# Designing a minibinder against the dsRNA-binding fold of rice Dicer homolog 1

The target was the Dicer dsRNA-binding fold domain of endoribonuclease Dicer homolog 1 from Oryza sativa subsp. japonica: AVGLIHFYCSQLPSDRYSILHPEFIMQKYEKPGGSVEYSCKLQLPCNAPFEKLEGPICSSIRLAQQAVCLAACKKLHEMGAFTDTLLPDRGSGEGE

The starting design was an 87-residue minibinder: SMLRRKARRVRRRAREVREIARKIDDKNLIAILRNLLADQVDVIEMMNEIIRAGGGNEKDMRLLLRMFDELEDLFDVYLDRAKRLAN

Predicted starting complex, target first:
């Protein structure tokens, strides 16, 4: 799911030379006995249909990233974002 | 086993996507399908890693199984759309 979120962000419109991309904020939890758990927050570019999503607690960084990205993919799918080509088409600056 | 069956299904679907990619021009739809398949492979590999380590990550395994089912559901929606375009 991480790859699909990167793909989605790269398709968002940018007026600049940059390619838009997701940001991941990893949260680490240390438990008694020395075990470690993780959760991942996803931040999408400001022109995405939603801005932030928190993922579930997992035992690995990789799983935490995949889980939050899958939750985001489901939400984007439910909102129709993949089929709407992801973008407003207001044609800003067009002669009105 | 369950994981071998899931892996065979992913390989079959990868072949389907390759065939459809020759028939349609919708690059975004094909990219969605390819990413969803890659994600299914990643989930299978993470489940295999848990099994090789002797199991014991039952919470992670339940999450991975749910994620695989959700990925298949999404894939089926976009595959059906691609098949309609190819016909």

The site ran from target Ala1, Leu4 and Phe7 across a helix bearing Arg62, Leu63, Leu70, Lys74 and His77, with Ser59 and Phe82 toward opposite ends. The binder met it with its second and third helices. All structures were computed, so every effect on binding that I describe is a prediction rather than a measurement.

A script made each candidate by replacing binder residues in the best design so far, the incumbent. Throughout, the partners that a binder residue touched belong to the target.

1. We began with N35H+E45D on helix 2, where Asn35 rested on target Leu4 and Glu45 had no lasting partner. For this variant, we expected stronger binding than the starting design's, and it became the incumbent. His35 spread across Gly3, Leu4 and Phe7, Asp45 grazed Arg62, and binder Lys59 gained a salt bridge to Glu37. The ring may have covered that hydrophobic patch better, though neither replacement was tested alone.

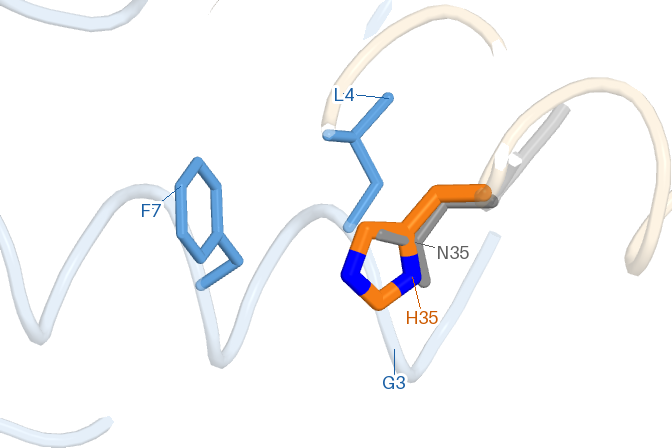
N35H beside target Gly3, Leu4 and Phe7, with the old side chain gray, the new one orange and target residues blue. Dashes in these pictures mark polar contacts in a single prediction; the text counts only contacts that most of the models share.

2. In D26K+R81Q, loop residue Asp26 had brushed target Thr85, and Arg81 on helix 3 had brushed His77 and Thr83. The modelled complex was likely no tighter or looser than the incumbent's, so neither replacement stayed. Lys26 formed a salt bridge with Asp84 and contacted Asp89, while Gln81 lost touch and binder Glu49 released Arg62. Perhaps gains and losses cancelled.

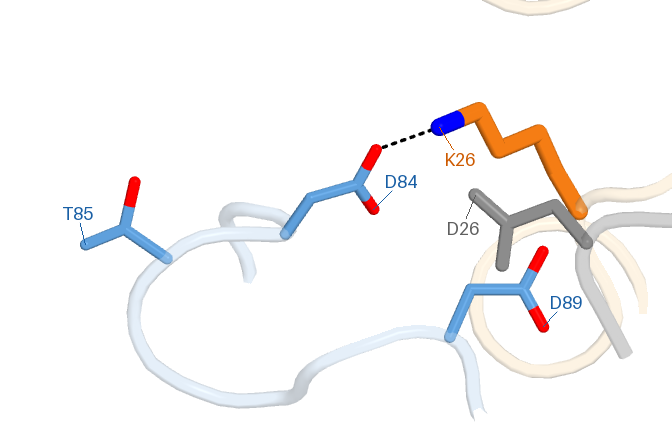
D26K with target Asp84, Thr85 and Asp89.

3. L71A+V77F changed helix 3, where Leu71 lay against target Leu70 and Val77 against His77. My guess from the models was that it strengthened binding, and both replacements were kept. Ala71 only skimmed Leu70, while Phe77 still met His77. An aromatic face plausibly suited the histidine ring, although less bulk at 71 could also have helped.

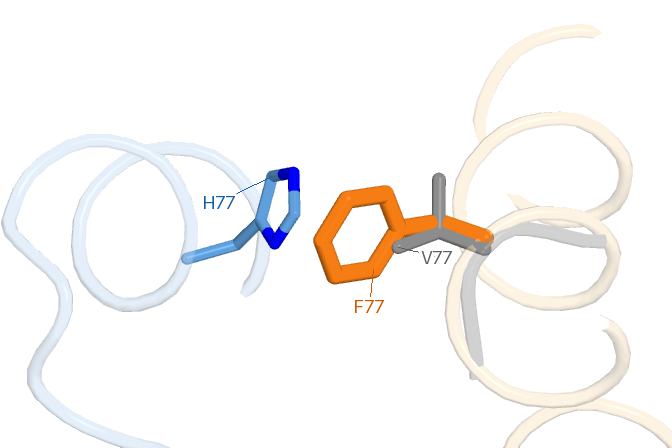
V77F with target His77.

4. K59I+Y78F also concerned helix 3. Lys59 had paired with target Glu37, while Tyr78 had hydrogen-bonded to His77 and nestled against it, Phe82 and Leu87. Predicted binding probably persisted unchanged, and the incumbent stayed. Ile59 lost the salt bridge, and Phe78 kept all three neighbours and added Thr83, suggesting that the tyrosine hydroxyl was dispensable.

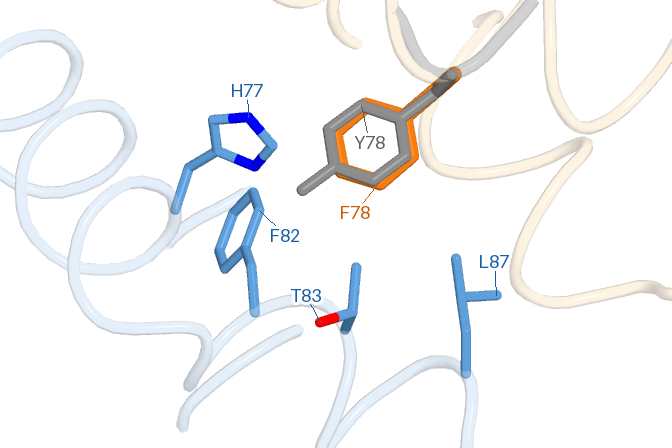
Y78F with target His77, Phe82, Thr83 and Leu87.

5. M46L+Y78I replaced that same tyrosine and helix 2's Met46, which had covered target Arg62, Leu63 and Gln66. Following these replacements, the complex showed greatly impaired computed binding, and the candidate was dropped. Leu46 retained only Arg62, and Ile78 only Phe82. These shorter, branched side chains apparently lacked reach, though the blame could not be divided.

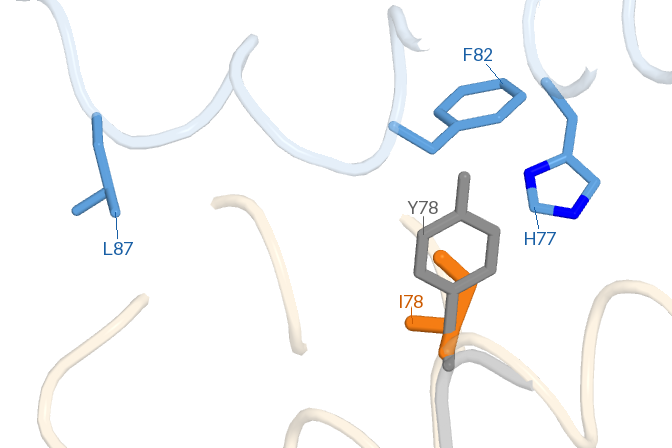
Y78I with target His77, Phe82 and Leu87.

6. Before H35N+N57D, His35 sat on target Gly3 and Leu4, and loop residue Asn57 hydrogen-bonded to Ser59. With the pair in place, the target was predicted to be engaged about as well as by the incumbent, which remained. Asn35 touched only Leu4, and Asp57 kept the hydrogen bond. This cast doubt on histidine as the source of the first candidate's gain.

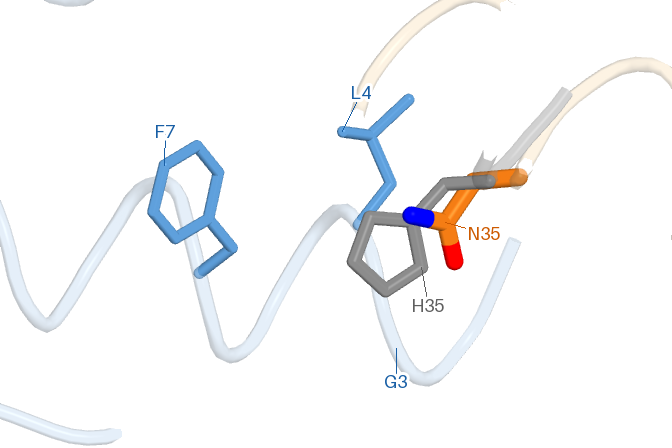
H35N with target Gly3, Leu4 and Phe7.

7. D60I+E70W replaced two helix 3 acids. Asp60 had hydrogen-bonded to target Ser59, through both its backbone and side chain, and touched Leu63, while Glu70 had paired with Lys74. We expected this variant to bind far more weakly than the incumbent, and it was discarded. Ile60 met Cys58, Ser59 and Leu63, and Trp70 met Leu70, Ala71 and Lys74. Hydrophobic contact seemingly could not repay the lost polar bonds.

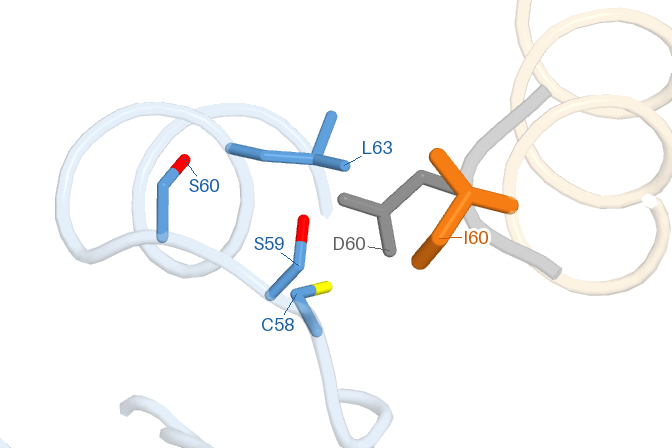
D60I with target Cys58, Ser59, Ser60 and Leu63.

8. K59R+E70D preserved the charges of the residues paired with target Glu37 and Lys74. The modelled complex was likely slightly tighter, and this became the incumbent. Both salt bridges survived, Arg59 also leaned on Ile57, and Asp70 settled against Lys74. The small gain may have come from extra packing around existing charge pairs.

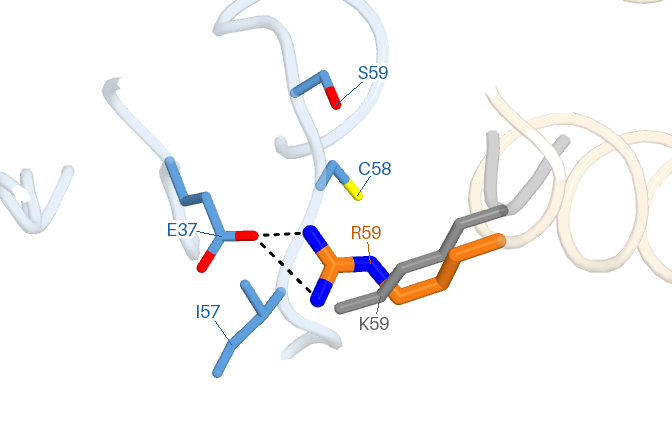
K59R with target Glu37, Ile57, Cys58 and Ser59.

9. M47I+F77V changed Met47 on helix 2, which had no regular partner, and Phe77, which faced target His77. My model-based guess was that it weakened binding, so it was set aside. Ile47 remained out of contact and Val77 still reached His77, but binder Leu29 and Ile32 lost Leu87. This fitted a preference for a ring at 77, without excluding an indirect effect from 47.

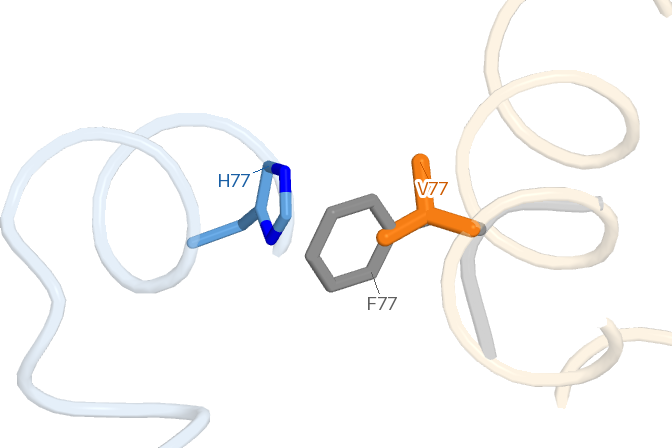
F77V with target His77.

10. Y78L+R81H replaced the tyrosine lying among target His77, Phe82 and Leu87, and the arginine that now hydrogen-bonded to Leu87's backbone. Predicted binding probably deteriorated, and the incumbent stood. Leu78 held only Phe82, and His81 grazed Thr83. Both had let go of Leu87, a plausible cause.

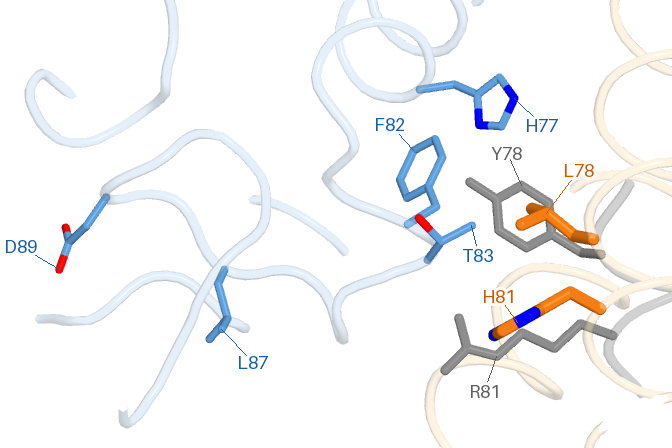
Y78L+R81H with target His77, Phe82, Thr83, Leu87 and Asp89.

11. D70Y+R81K took Asp70, paired with target Lys74, together with Arg81, bonded to Leu87. Afterward the complex showed impaired computed binding, and neither replacement was retained. Tyr70 lay on Leu70, while Lys81 bonded to the backbone of Glu96. Losing the salt bridge, the hold on Leu87, or both could have been responsible.

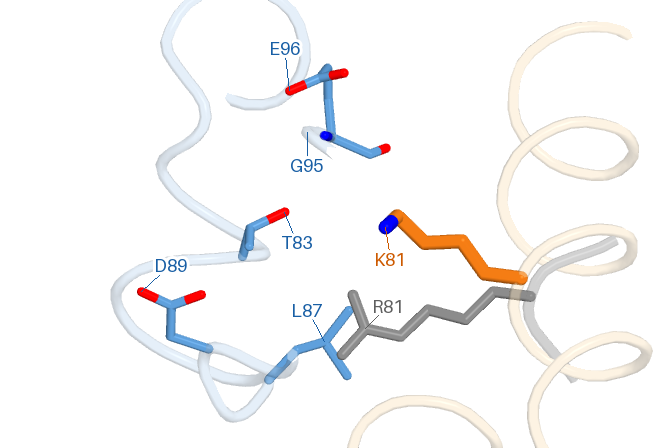
R81K with target Thr83, Leu87, Asp89, Gly95 and Glu96.

12. H35L+D60T replaced the histidine over target Gly3 and Leu4 and the aspartate bonded to Ser59. With these in place, the modelled target was engaged worse than by the incumbent, which stayed. Leu35 kept both contacts, but Thr60 scarcely reached Ser59 or Leu63, and binder Asn57 and Arg59 lost their partners. I suspected disruption of this polar cluster.

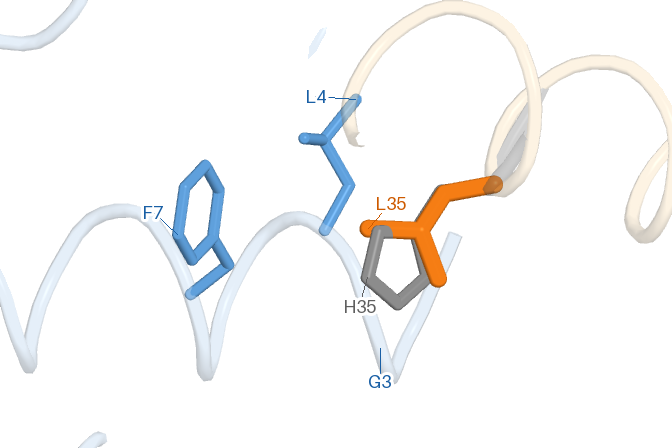
H35L with target Gly3, Leu4 and Phe7.

13. D60Y+A71Y put tyrosines at the positions facing target Ser59 and Leu70. We expected weaker binding than the incumbent's, and the candidate went no further. Yet Tyr60 hydrogen-bonded to Glu37 and Ser59's backbone, and Tyr71 bonded to Ala1's backbone while keeping Leu70. Those contacts did not readily explain the decline.

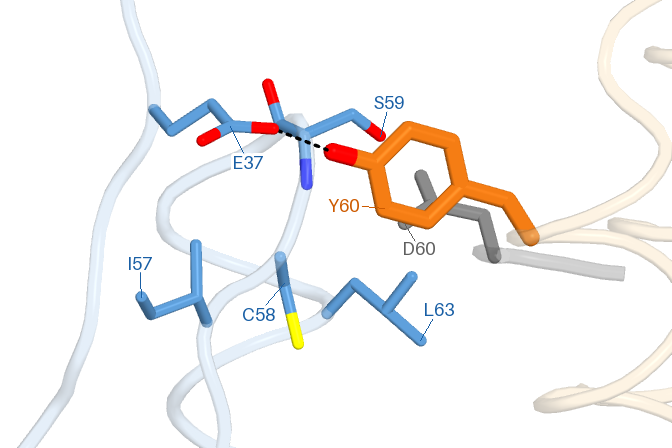
D60Y with target Glu37, Ile57, Cys58, Ser59 and Leu63.

14. M46S+L64V shortened Met46, over target Arg62, Leu63 and Gln66, and helix 3's Leu64, also against target Leu63. The predicted complex was likely about as tight as before, leaving the incumbent in place. Ser46 hydrogen-bonded to Gln66, and Val64 kept its neighbour. The new bond may have offset lost packing, so methionine did not seem essential here.

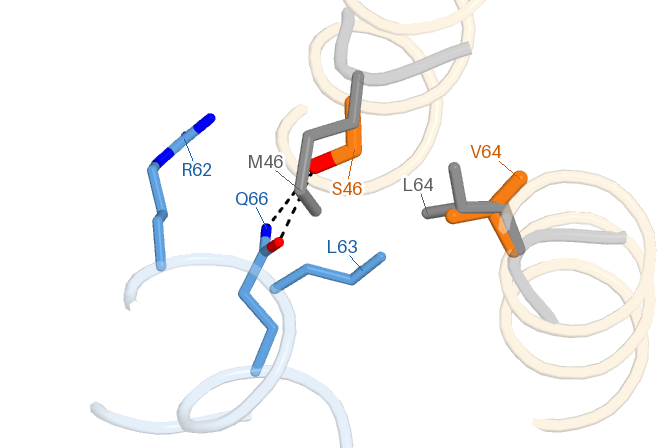
M46S+L64V with target Arg62, Leu63 and Gln66.

15. In N28S+Y78S, helix 2's Asn28 had touched target Phe7 and bonded to Leu86's backbone, while Tyr78 had spanned His77, Phe82 and Leu87. My guess from the prediction was weakened binding, and the pair was dropped. Ser28 contacted Phe7 and Leu87, but Ser78 merely brushed Thr83. The missing ring again seemed a likely contributor.

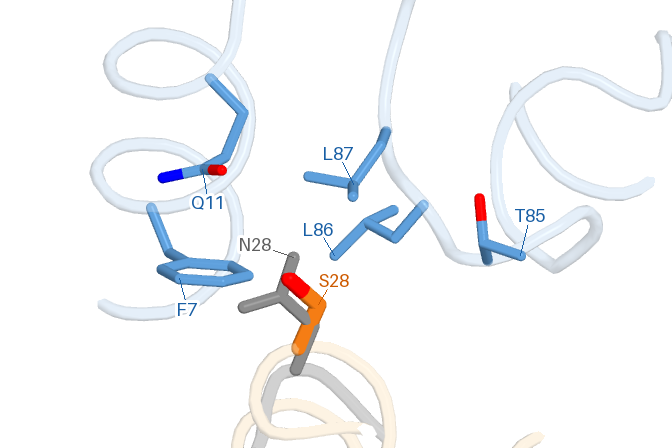
N28S with target Phe7, Gln11, Thr85, Leu86 and Leu87.

16. M67I+F77Y changed helix 3's Met67, stretched across target Leu63, Gln66, Ala67 and Leu70, and the ring facing His77. Computed binding probably deteriorated sharply, and the incumbent remained. Ile67 reached only Ala67 and Leu70, while Tyr77 kept His77. Isoleucine, branched near the backbone, perhaps could not follow the surface as flexible methionine had.

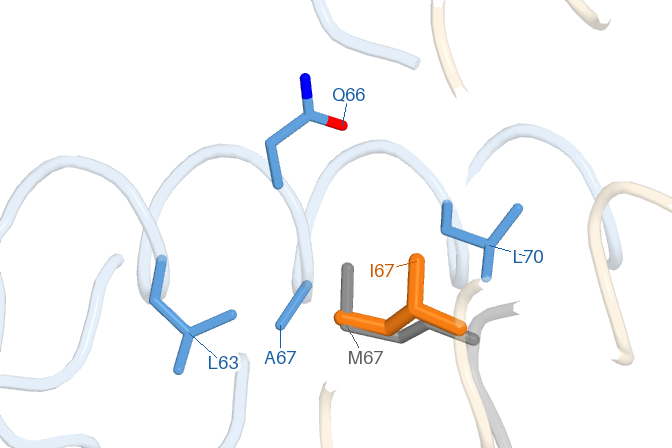
M67I with target Leu63, Gln66, Ala67 and Leu70.

17. R59V+F77Y combined the same change opposite target His77 with replacement of Arg59, the partner of Glu37 and Ile57. Following this, the complex showed slightly impaired predicted binding, and the candidate was passed over. Val59 lost the salt bridge and only grazed Ile57, while Tyr77 still met His77. This milder result pointed toward M67I as the larger problem in the previous candidate.

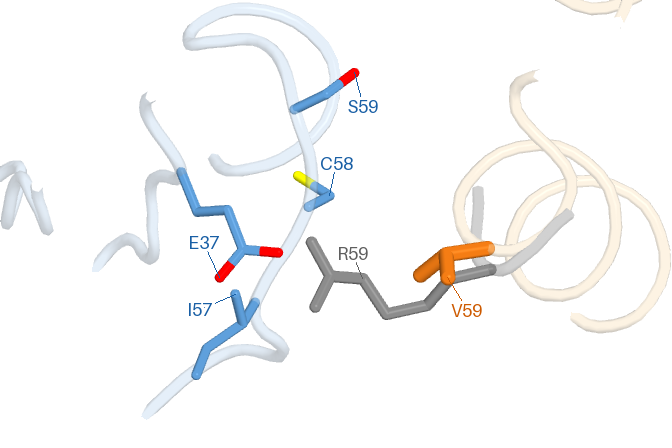
R59V with target Glu37, Ile57, Cys58 and Ser59.

18. D39S+I50V altered helix 2, where Asp39 touched target Ala1 and hydrogen-bonded to its backbone, and Ile50 had no consistent contact. With both in place, the target was predicted to be engaged slightly better, making this the incumbent. Ser39 kept the same contacts and Val50 made none, so neither explained the gain directly. Elsewhere, binder Asp45 paired with Arg62 and binder His35 regained Phe7, which may have helped.

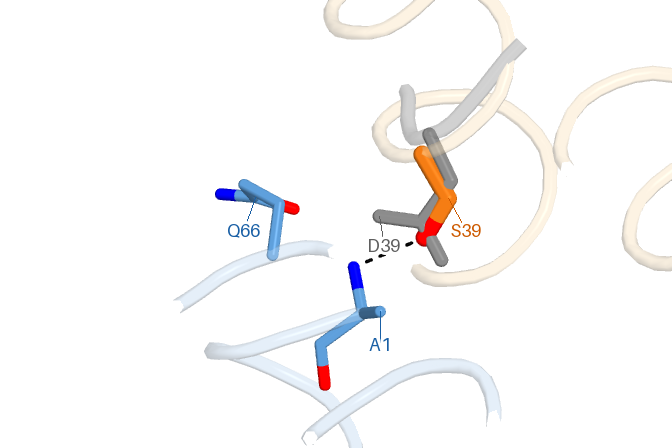
D39S with target Ala1 and Gln66.

19. A38D+K83Q changed Ala38 on helix 2 and Lys83 on helix 3, neither in sustained contact with the target. We expected binding on par with the incumbent's, and neither was adopted. The new side chains also stayed clear, presumably explaining the indifference.

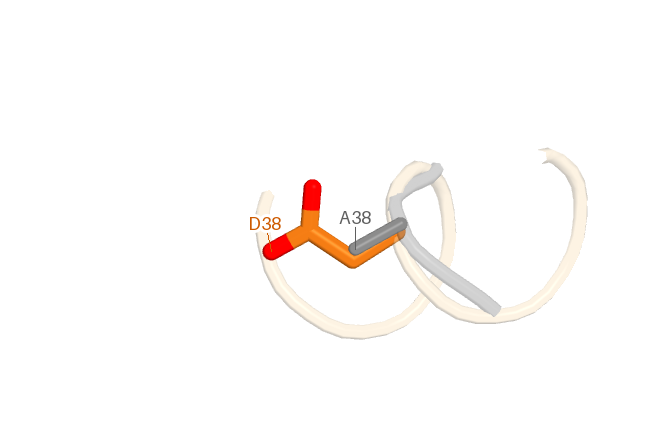
A38D, with no target residue near enough to draw.

The best design was candidate 18, carrying N35H+D39S+E45D+I50V+K59R+E70D+L71A+V77F. It was predicted to bind far better than the start, with a confidently modelled interface. Its sequence was: SMLRRKARRVRRRAREVREIARKIDDKNLIAILRHLLASQVDVIDMMNEVIRAGGGNERDMRLLLRMFDDAEDLFDFYLDRAKRLAN

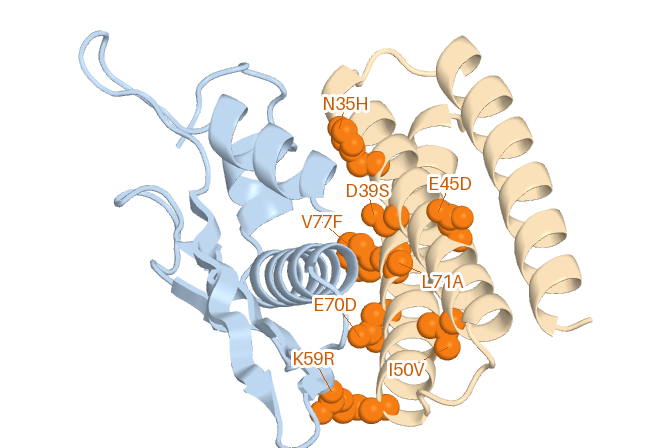
The final complex, with the target pale blue, the binder pale orange and side chains that differ from the start as orange spheres.

So what did this target want? Replacements always came in pairs, so preferences at single positions remain inferences. Along binder helix 3, the predictions favored a flexible methionine at 67, spanning target Leu63 to Leu70, and aromatic rings at 77 and 78 against target His77. The ring at 78, whether tyrosine or phenylalanine, also reached target Phe82 and Leu87.

Around that core, they favored matched polar groups: aspartate at 60 for target Ser59, an acid at 70 for target Lys74, arginine at 81 for target Leu87's backbone and, more mildly, arginine at 59 for target Glu37. On helix 2, acids at 42, 45 and 49 surrounded target Arg62, while positions 35, 39 and 46 allowed some variety.

The predictions disfavored candidates that traded the ring at 77 or 78 for a smaller side chain, put isoleucine at 67, replaced Asp60, or set an aromatic at 70. In these models, new contacts from bulky side chains did not make up for losing well-placed polar ones.